# Fitting an antibody to a head-tail adaptor protein

The surface in play is a stretch of β-strands and neighbouring loops on a head-tail adaptor protein from Bacillaceae, with a mix of charged, polar and aromatic side chains. The binder covering it is an antibody Fv.

Target: MNEYPHTIIFQQKTKIPDGSGGFTEDWATFKVVEALVQPLSGSKYFLAQQIQSKINYKIFMDFDSEINFKFRINYNGKILKIDAPIDQGGLEEVLCLLCVSEVSQ

Starting design: VH: EVQLLESGGGLEQPGGSLRLSCVVSGFTFSDYLMNWVRQAPGKGLEWVAIIFRTGVYSYHADSVKGRFTISRDDSKNTLFLQMNNLRAEDTAVYYCTTNGESYDDEEDRFWGQGTLVTVSS VL: DIVMTQSPLSLPVSPGEPASISCRSTQSPSTKVVSDVDWYLQKPGQSPQLLIYLASDRASGVPDRFSGSGSGTYFTLKISRVEAEDFGVYYCVQDRHIPFTFGQGTKLEIK

Structure prediction before any mutation:
């Protein structure tokens, strides 16, 4: 049973030597993870109470203590910023990531 | 040009309450995670609380959990710290800070000048 | 919680001499590619000012006599030649895991 049908890439900002004694900044892959990516669509906003929140994705994965709010996520080219990592139920079994997409870009 | 201006500090008795404010200018406040950090006189720095960009989640140090509440009002570019049931060990200068969590720049570590809270009988 | 332990706590130095301050963590604030450790200088009566972020990157306007290094659980701030404006208290901090934690501070003072 595949509970996590999607692949996400956690990325961290890094400096890469440019060969001339300087650096460029880029996003390096930290970890590739199988996850459940759930968009919070406009229809979810219509069905739910009015929500004043920029959070538009929930991501579920196995708990991983190395993942925190400083990573960005690349999901099939879509960049997601982590607003809150939540240990679901406090049991260190499932991590829920509340994310904000870079919308319209 | 970046300014973080704390206010609301003062003298209070144990068990009392204070509300700190931090008014921000020079950056897009809604893009930043915001923190309170405190420093007791002659002592080191202690992280107190963080509130995330959307304001949905926040975390507090164990030493203040249940007594202090961090909040933000992005329409006023203002960060708050509600401090209830004050204790003598809460005496400190309180700083409003970012921890470099803008969308594009991890170097953005801005600090205010601090506001003094004194708790004594 | 990650405990950050600085050494030494007091560092007397004459201007023109080098200085080295270490910071050790009980858990790694590092990934394979970055370390989430910053260094600050607090001069008397002032707010802390950022010197180094991500263990080794100098903040804008910080002189190149300051350098940071380290990975895993051990981090070092070095000053190649101490100048008069460098005296004050230096703090390391990790901001990878909540609660964020500071070292105790190292007072750099005139010998």
């Amino acid at each position: 049973m595949n509970e996590y049908p999607h692949t996400i890439i956690f990325q961290q900002k890094t400096k890469i030597p440019d060969g001339s004694g300087g650096f460029t900044e880029d996003w390096a892959t930290f970890k590739v993870v199988e996850a459940l990516v759930q968009p919070l669509s406009g229809s979810k906003y219509f069905l739910a109470q009015q929500i004043q929140s920029k959070i538009n994705y929930k991501i579920f994965m196995d708990f991983d203590s190395e993942i925190n709010f400083k990573f960005r996520i690349n999901y099939n080219g879509k960049i997601l910023k982590i607003d809150a990592p939540i240990d679901q139920g406090g049991l260190e079994e499932v991590l829920c990531l509340l994310c904000v997409s870079e919308v319209s870009q | 040009e970046v300014q973080l201006l704390e206010s609301g500090g003062g003298l209070e008795q144990p068990g009392g309450s204070l509300r700190l404010s931090c008014v921000v200018s020079g950056f897009t406040f809604s893009d930043y995670l915001m923190n309170w950090v405190r420093q007791a006189p002659g002592k080191g720095l202690e992280w107190v609380a963080i509130i995330f960009r959307t304001g949905v989640y926040s975390y507090h140090a164990d030493s203040v959990k249940g007594r202090f509440t961090i909040s933000r009002d992005d329409s006023k570019n203002t960060l708050f710290l509600q401090m209830n049931n004050l204790r003598a060990e809460d005496t400190a200068v309180y700083y409003c800070t970012t921890n470099g969590e803008s969308y594009d720049d991890e170097e953005d570590r801005f600090w205010g000048q601090g506001t003094l809270v004194t708790v004594s009988s | 919680d990650i405990v950050m332990t600085q050494s030494p706590l007091s560092l007397p130095v004459s201007p023109g001499e080098p200085a080295s301050i270490s910071c050790r963590s009980t858990q790694s604030p590092s990934t394979k590619v970055v370390s989430d450790v910053d260094w600050y200088l607090q001069k008397p009566g002032q707010s802390p000012q950022l010197l180094i972020y991500l263990a080794s990157d100098r903040a804008s306007g910080v002189p190149d006599r300051f350098s940071g290094s380290g990975s895993g659980t051990y981090f070092t701030l070095k000053i190649s030649r101490v100048e008069a404006e460098d005296f004050g208290v230096y703090y390391c901090v990790q901001d990878r895991h909540i609660p964020f934690t500071f070292g105790q501070g190292t007072k750099l003072e005139i010998k």

All structures here are predictions, and each verdict on binding is computed from them, not measured. Binder residues carry VH or VL and are numbered sequentially along each chain; residues without a prefix belong to the target. Each candidate is built on the running best and compared with it.

## The VH loops and CDR-L3

Problem: What do VH Phe52→Ser and VL His97→Tyr do to the starting design?

Solution: Computed binding goes up, making this the running best. The start has no reliable docking position; now VH Ser52 hydrogen-bonds to Asp83, while VL Tyr97 grazes Ser65 and Glu66. A small hydroxyl plausibly suits the acidic Asp83, though neither edit is tested alone here.

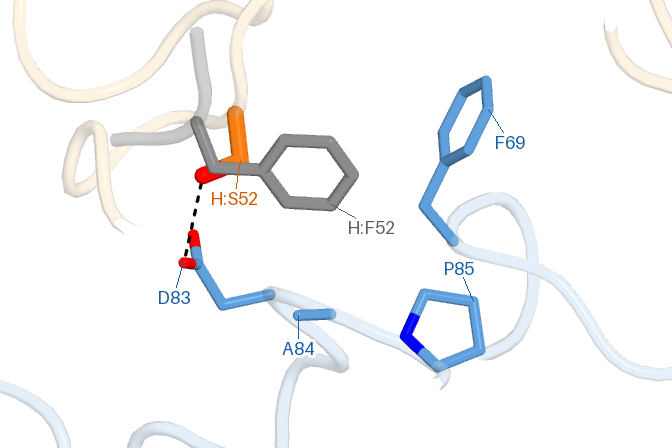
VH Phe52→Ser near Asp83, with the old side chain gray, the new one orange and target residues blue. Here and below, any dashes link polar atoms that lie close in one sampled model; the text follows the consensus of the predictions, so the two can differ.

Problem: How do VH Ser102→Ala and VH Asp105→Gly fare?

Solution: Predicted binding holds level, so the running best stays. VH Ser102's hydrogen bond to the Lys70 backbone gives way to a backbone bond from alanine to Lys13. VH Asp104 loses its own bond to Lys13, and glycine drops a faint contact there. These exchanges may cancel.

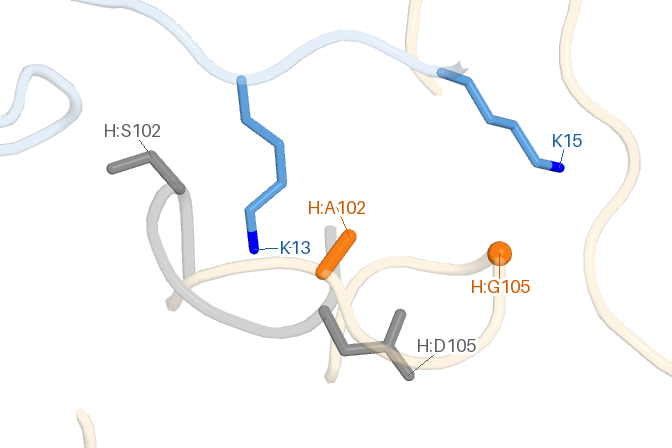
VH Ser102→Ala and VH Asp105→Gly near Lys13 and Lys15, with the old binder laid onto the new pose.

Problem: Does VH Leu33→Ile matter?

Solution: Computed binding is about the same, and leucine stays. Both isomers rest against Phe69, which seems to accept either branching pattern.

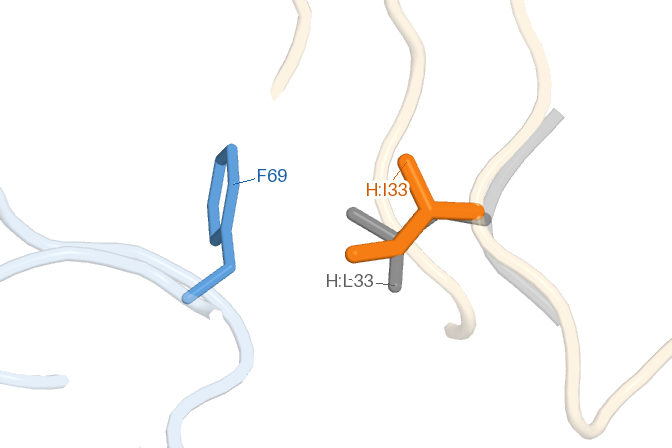
VH Leu33→Ile beside Phe69.

Problem: What follows from VH Tyr57→Asn with VH Ser102→Asp?

Solution: Predicted binding is far weaker, and the pair is dropped. VH Tyr57 lay against Ala84 and VH Ser102 bonded to the Lys70 backbone, but this candidate cannot be placed reliably. The lost ring, the added charge or both could be responsible.

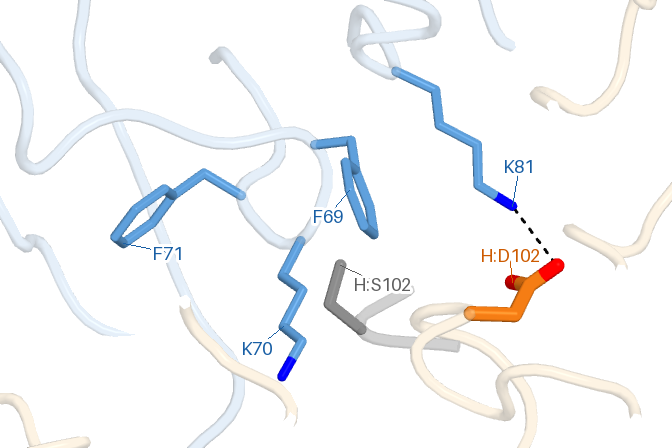
VH Ser102→Asp near Phe69, Lys70, Phe71 and Lys81.

Problem: What about VH Gly55→Arg with VL Arg96→Gln?

Solution: Computed binding goes down, and neither is kept. VH Gly55 had no consistent contact, whereas VL Arg96 hydrogen-bonded to Glu66 and Asn68 and leaned on Phe71. Losing that arginine is a plausible cause, but the new pose is uncertain and the edits are not separated.

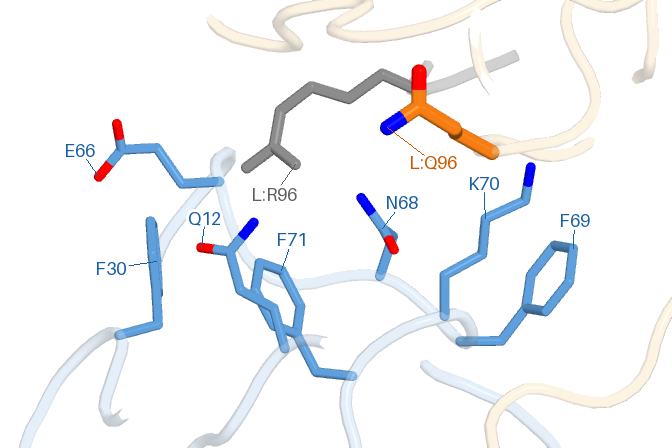
VL Arg96→Gln near Glu66, Asn68 and Phe71.

## The VL side of the interface

Problem: How does the design respond to VL Val33→Gln and VL Asp57→Phe?

Solution: It is predicted to bind more tightly and becomes the running best. Valine sat against Ala28; glutamine brushes Gln12, Thr14, Ala28 and Thr29. VL Phe57 meets Lys15 as the aspartate did, perhaps suiting lysine's hydrocarbon stem better. The credit belongs to the pair.

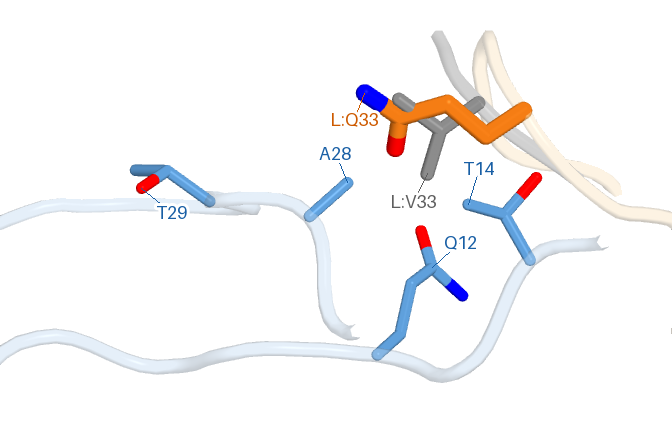
VL Val33→Gln near Gln12, Thr14, Ala28 and Thr29.

Problem: What does the reversal VL Tyr97→His do?

Solution: Predicted binding hardly moves, and tyrosine stays. Histidine skims Ser65, where tyrosine skimmed Glu66 as well. This suggests that VH Ser52 supplied most of the first candidate's gain.

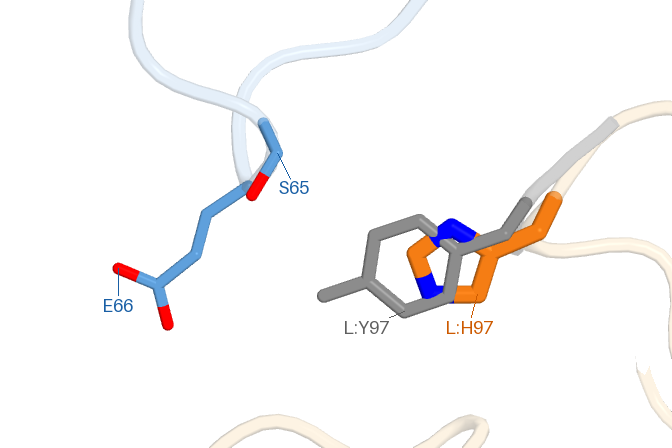
VL Tyr97→His beside Ser65 and Glu66.

Problem: How does VL Phe57→Ile compare?

Solution: Computed binding is similar, so phenylalanine remains. Isoleucine also lies against Lys15, and VL Gln33 gains a hydrogen bond to Gln12. A nonpolar side chain apparently serves here with or without a ring.

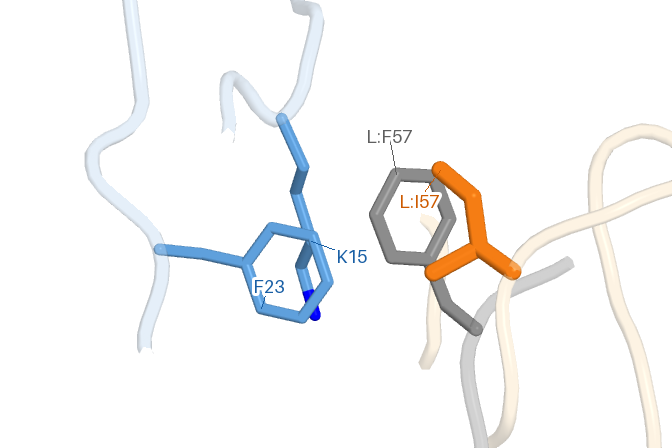
VL Phe57→Ile near Lys15 and Phe23.

Problem: What comes of VL Arg96→Trp?

Solution: The edit is predicted to impair binding and is set aside. Tryptophan touches Gln12, Lys70 and Phe71 and keeps the main-chain bond to Asn68, but loses arginine's hydrogen bond to the Glu66 backbone. Extra packing seems a poor substitute for that polar link.

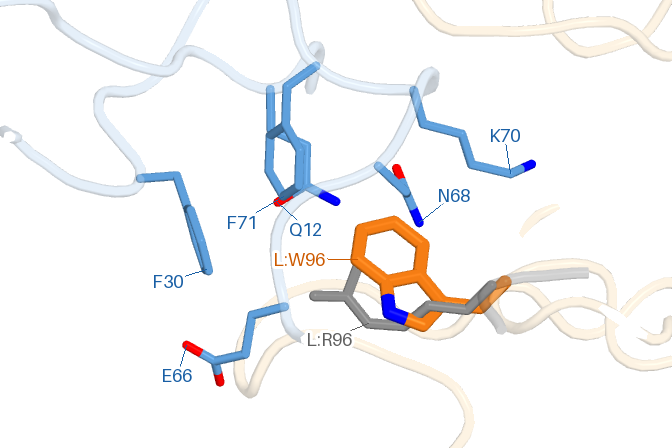
VL Arg96→Trp near Gln12, Glu66, Lys70 and Phe71.

Problem: Where do VH Leu33→Asn and VL Asp36→Phe lead?

Solution: Computed binding falls sharply, no dependable pose emerges, and both are discarded. The pair removes a nonpolar partner for Phe69 and VL Asp36's salt bridge to Lys70. Either loss could explain the drop.

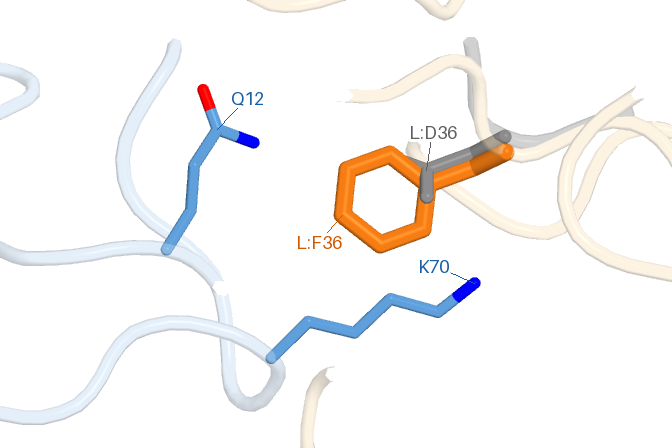
VL Asp36→Phe near Gln12 and Lys70, with the candidate laid onto the earlier design's pose.

Problem: What is the effect of VL Arg96→Thr?

Solution: This candidate is predicted to bind more weakly, so arginine stays. Threonine retains only the main-chain bond to Asn68, although VL Thr31 now meets Phe71. Both a large and a small replacement lose the Glu66 bond, suggesting that arginine's long reach and hydrogen-donating tip matter.

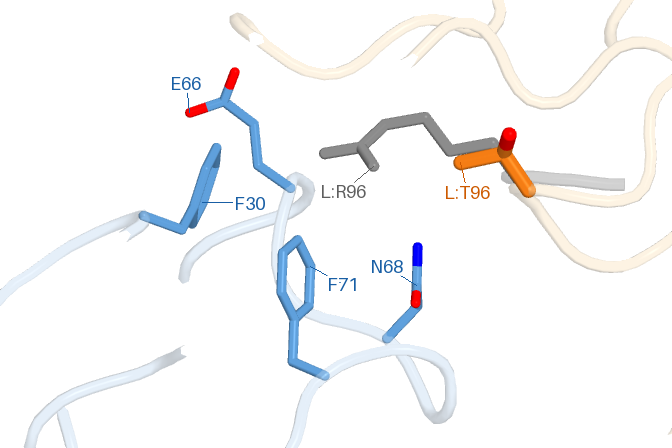
VL Arg96→Thr near Glu66, Asn68 and Phe71.

Problem: What happens with VL Gln33→Phe?

Solution: Predicted binding is stronger, giving a new running best. Where glutamine made glancing contacts, the ring settles against Gln12, Thr14, Ala28, Thr29 and Phe30. VL Lys32 also engages Phe30, while VH Ser102 loses packing with Lys70 and VL Val34 with Gln12. A broad, flat side chain probably covers these strands better.

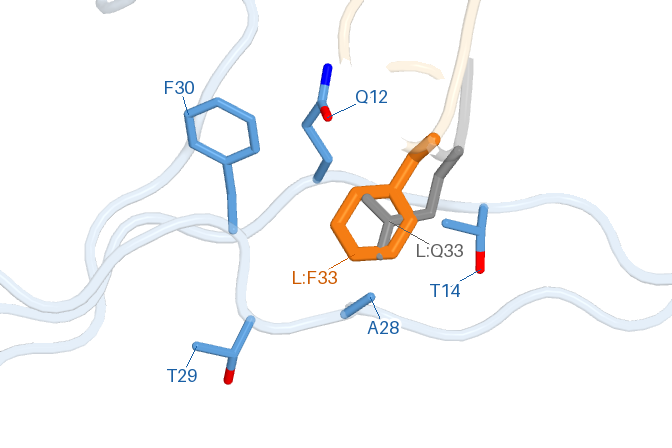
VL Gln33→Phe near Gln12, Thr14, Ala28, Thr29 and Phe30.

## CDR-H3 beside Lys81

Problem: What does VH Glu101→Leu change?

Solution: Computed binding stays level, and glutamate is retained. A salt bridge to Lys81 is traded for nonpolar contact with Phe69. VH Asp104 loses both a salt bridge to Lys13 and an unfavorable approach to Glu25, so the effects may balance.

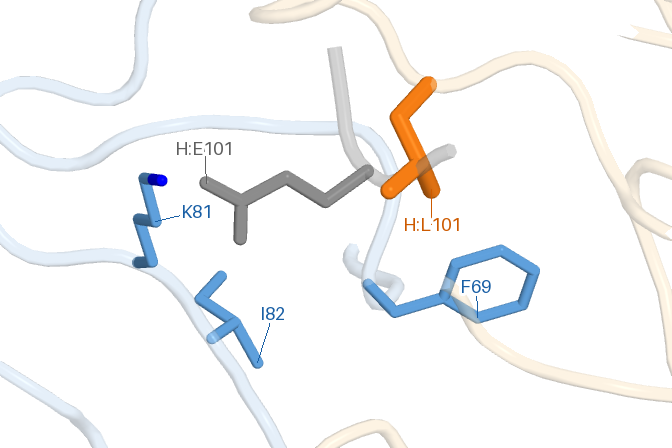
VH Glu101→Leu near Phe69, Lys81 and Ile82.

Problem: And VH Glu101→Tyr?

Solution: No real change in binding is predicted, and the running best stands. Tyrosine gives up the Lys81 bridge and only grazes Phe69 and Lys70, while VH Tyr57 reaches Ile86. That bridge appears dispensable.

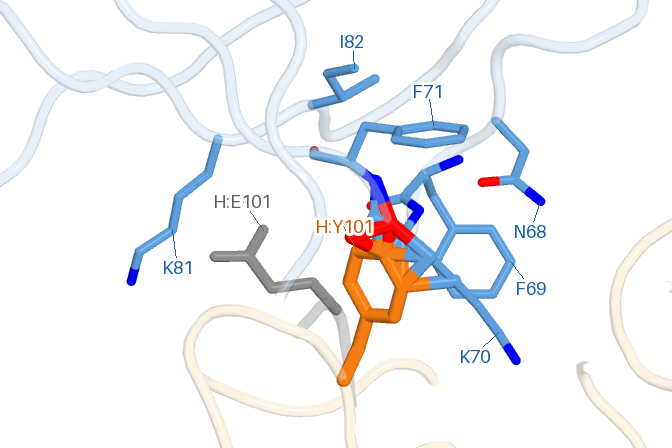
VH Glu101→Tyr near Phe69, Lys70 and Lys81.

## CDR-H2 around Asp83

Problem: How does VH Ser52→Tyr fare?

Solution: It is predicted to destabilize the complex and is not kept. Tyrosine lies against Ala84 and Pro85 instead of bonding to Asp83. VH Thr54 loses its backbone bond and packing there too, although VH Arg53 gains a salt bridge to Asp83. A bulky ring, like the starting phenylalanine, probably disturbs the loop's fit.

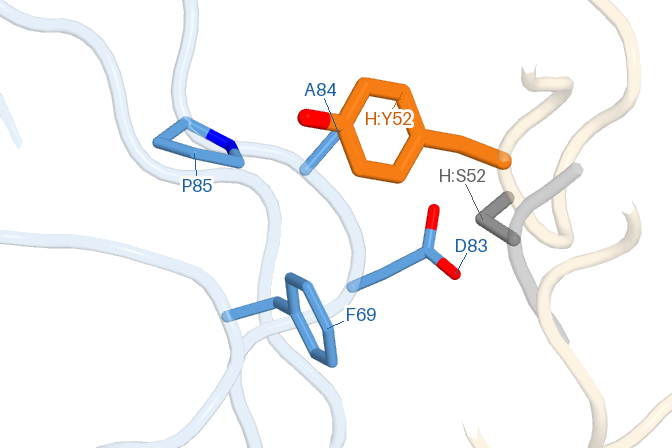
VH Ser52→Tyr near Asp83, Ala84 and Pro85.

Problem: What results from VH Arg53→Ala?

Solution: The edit is predicted to improve binding and joins the running best. The backbone bond to Asp83 survives. VH Asp31 gains a salt bridge to Lys54 and VH Ser102 engages Phe69 and Lys81, while the VH Glu101 bridge and VL Lys32's bond to Phe30 lapse. Removing a long, positive side chain may let neighbouring loops settle against the target's lysines.

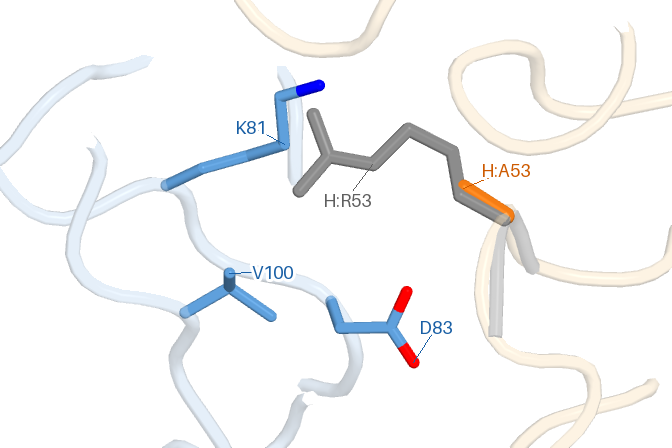
VH Arg53→Ala near Lys81, Asp83 and Val100.

Problem: Does VH Ala53→Ser make a difference?

Solution: Predicted binding is much the same, so alanine stays. Serine's hydroxyl bonds to Asp83 where alanine used its backbone, and VH Asp31 adds a backbone bond to Lys81. Either small residue seems to fit.

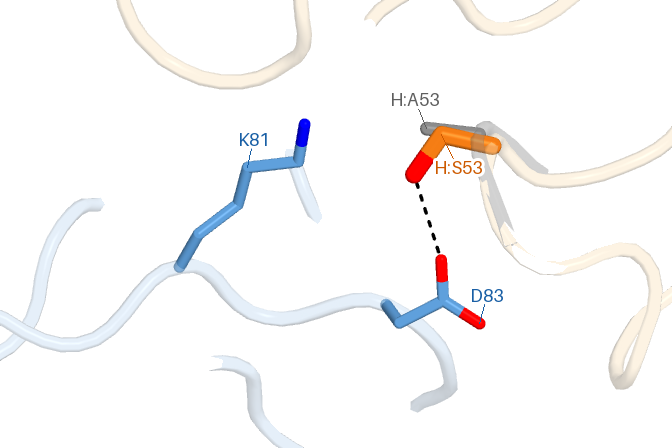
VH Ala53→Ser beside Lys81 and Asp83.

Problem: What do VH Thr54→Pro and VL Phe33→His do together?

Solution: Computed binding goes down steeply, and the pair is rejected. Proline, lacking both a hydroxyl and a backbone NH, still touches Asp83 but loses threonine's hydrogen bonds to it and the Ile55 contact. Histidine keeps Thr14 and Ala28 and bonds to the Thr29 backbone, but leaves Phe30. Both edits may contribute.

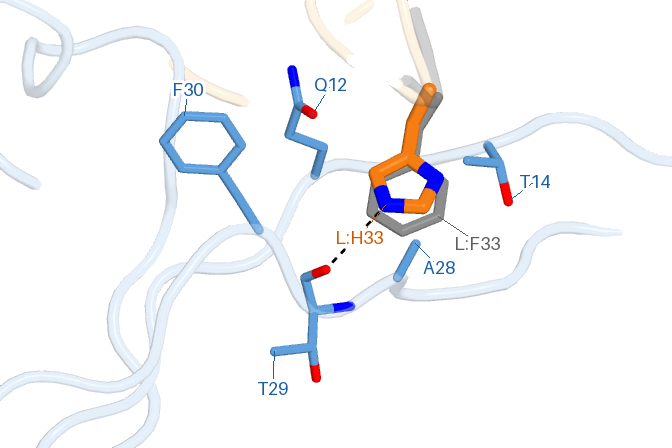
VL Phe33→His near Thr14, Ala28, Thr29 and Phe30.

## The whole interface

The overall best carries VH Phe52→Ser, VH Arg53→Ala, VL Val33→Phe (by way of glutamine), VL Asp57→Phe and VL His97→Tyr. Its predicted binding is far stronger than the start's, and its interface is modelled with confidence.

Final design: VH: EVQLLESGGGLEQPGGSLRLSCVVSGFTFSDYLMNWVRQAPGKGLEWVAIISATGVYSYHADSVKGRFTISRDDSKNTLFLQMNNLRAEDTAVYYCTTNGESYDDEEDRFWGQGTLVTVSS VL: DIVMTQSPLSLPVSPGEPASISCRSTQSPSTKFVSDVDWYLQKPGQSPQLLIYLASFRASGVPDRFSGSGSGTYFTLKISRVEAEDFGVYYCVQDRYIPFTFGQGTKLEIK

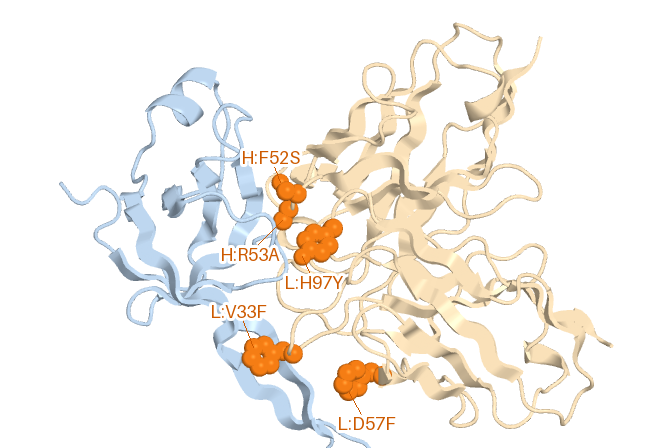
The final complex, with the target pale blue, the binder pale orange and side chains that differ from the start as orange spheres.

Around Asp83, the predictions favor a compact loop rich in hydrogen-bond donors: VH Ser52, a small residue such as alanine or serine at VH 53, and probably VH Thr54. On the strand face around Thr14, Ala28 and Phe30, they favor the nonpolar ring of VL Phe33. Beside Glu66 and Phe71, they prefer VL Arg96 to every replacement tried.

The model also sets VH Tyr103 against Trp27, Phe71, Arg72 and Lys81, and pairs Lys70 with VL Asp36, VL Asp95 and VH Asp105, although none of these is tested alone. Nonpolar side chains appear to suit VH 33 against Phe69 and VL 57 against Lys15, while VH 101 and VL 97 tolerate the edits tried.

The predictions argue against a bulky ring at VH 52 and against giving up VL Arg96. On the less direct evidence of paired edits, they also discourage proline at VH 54, removing the acid at VL 36, adding one at VH 102, and small polar replacements for VH Leu33 or VH Tyr57.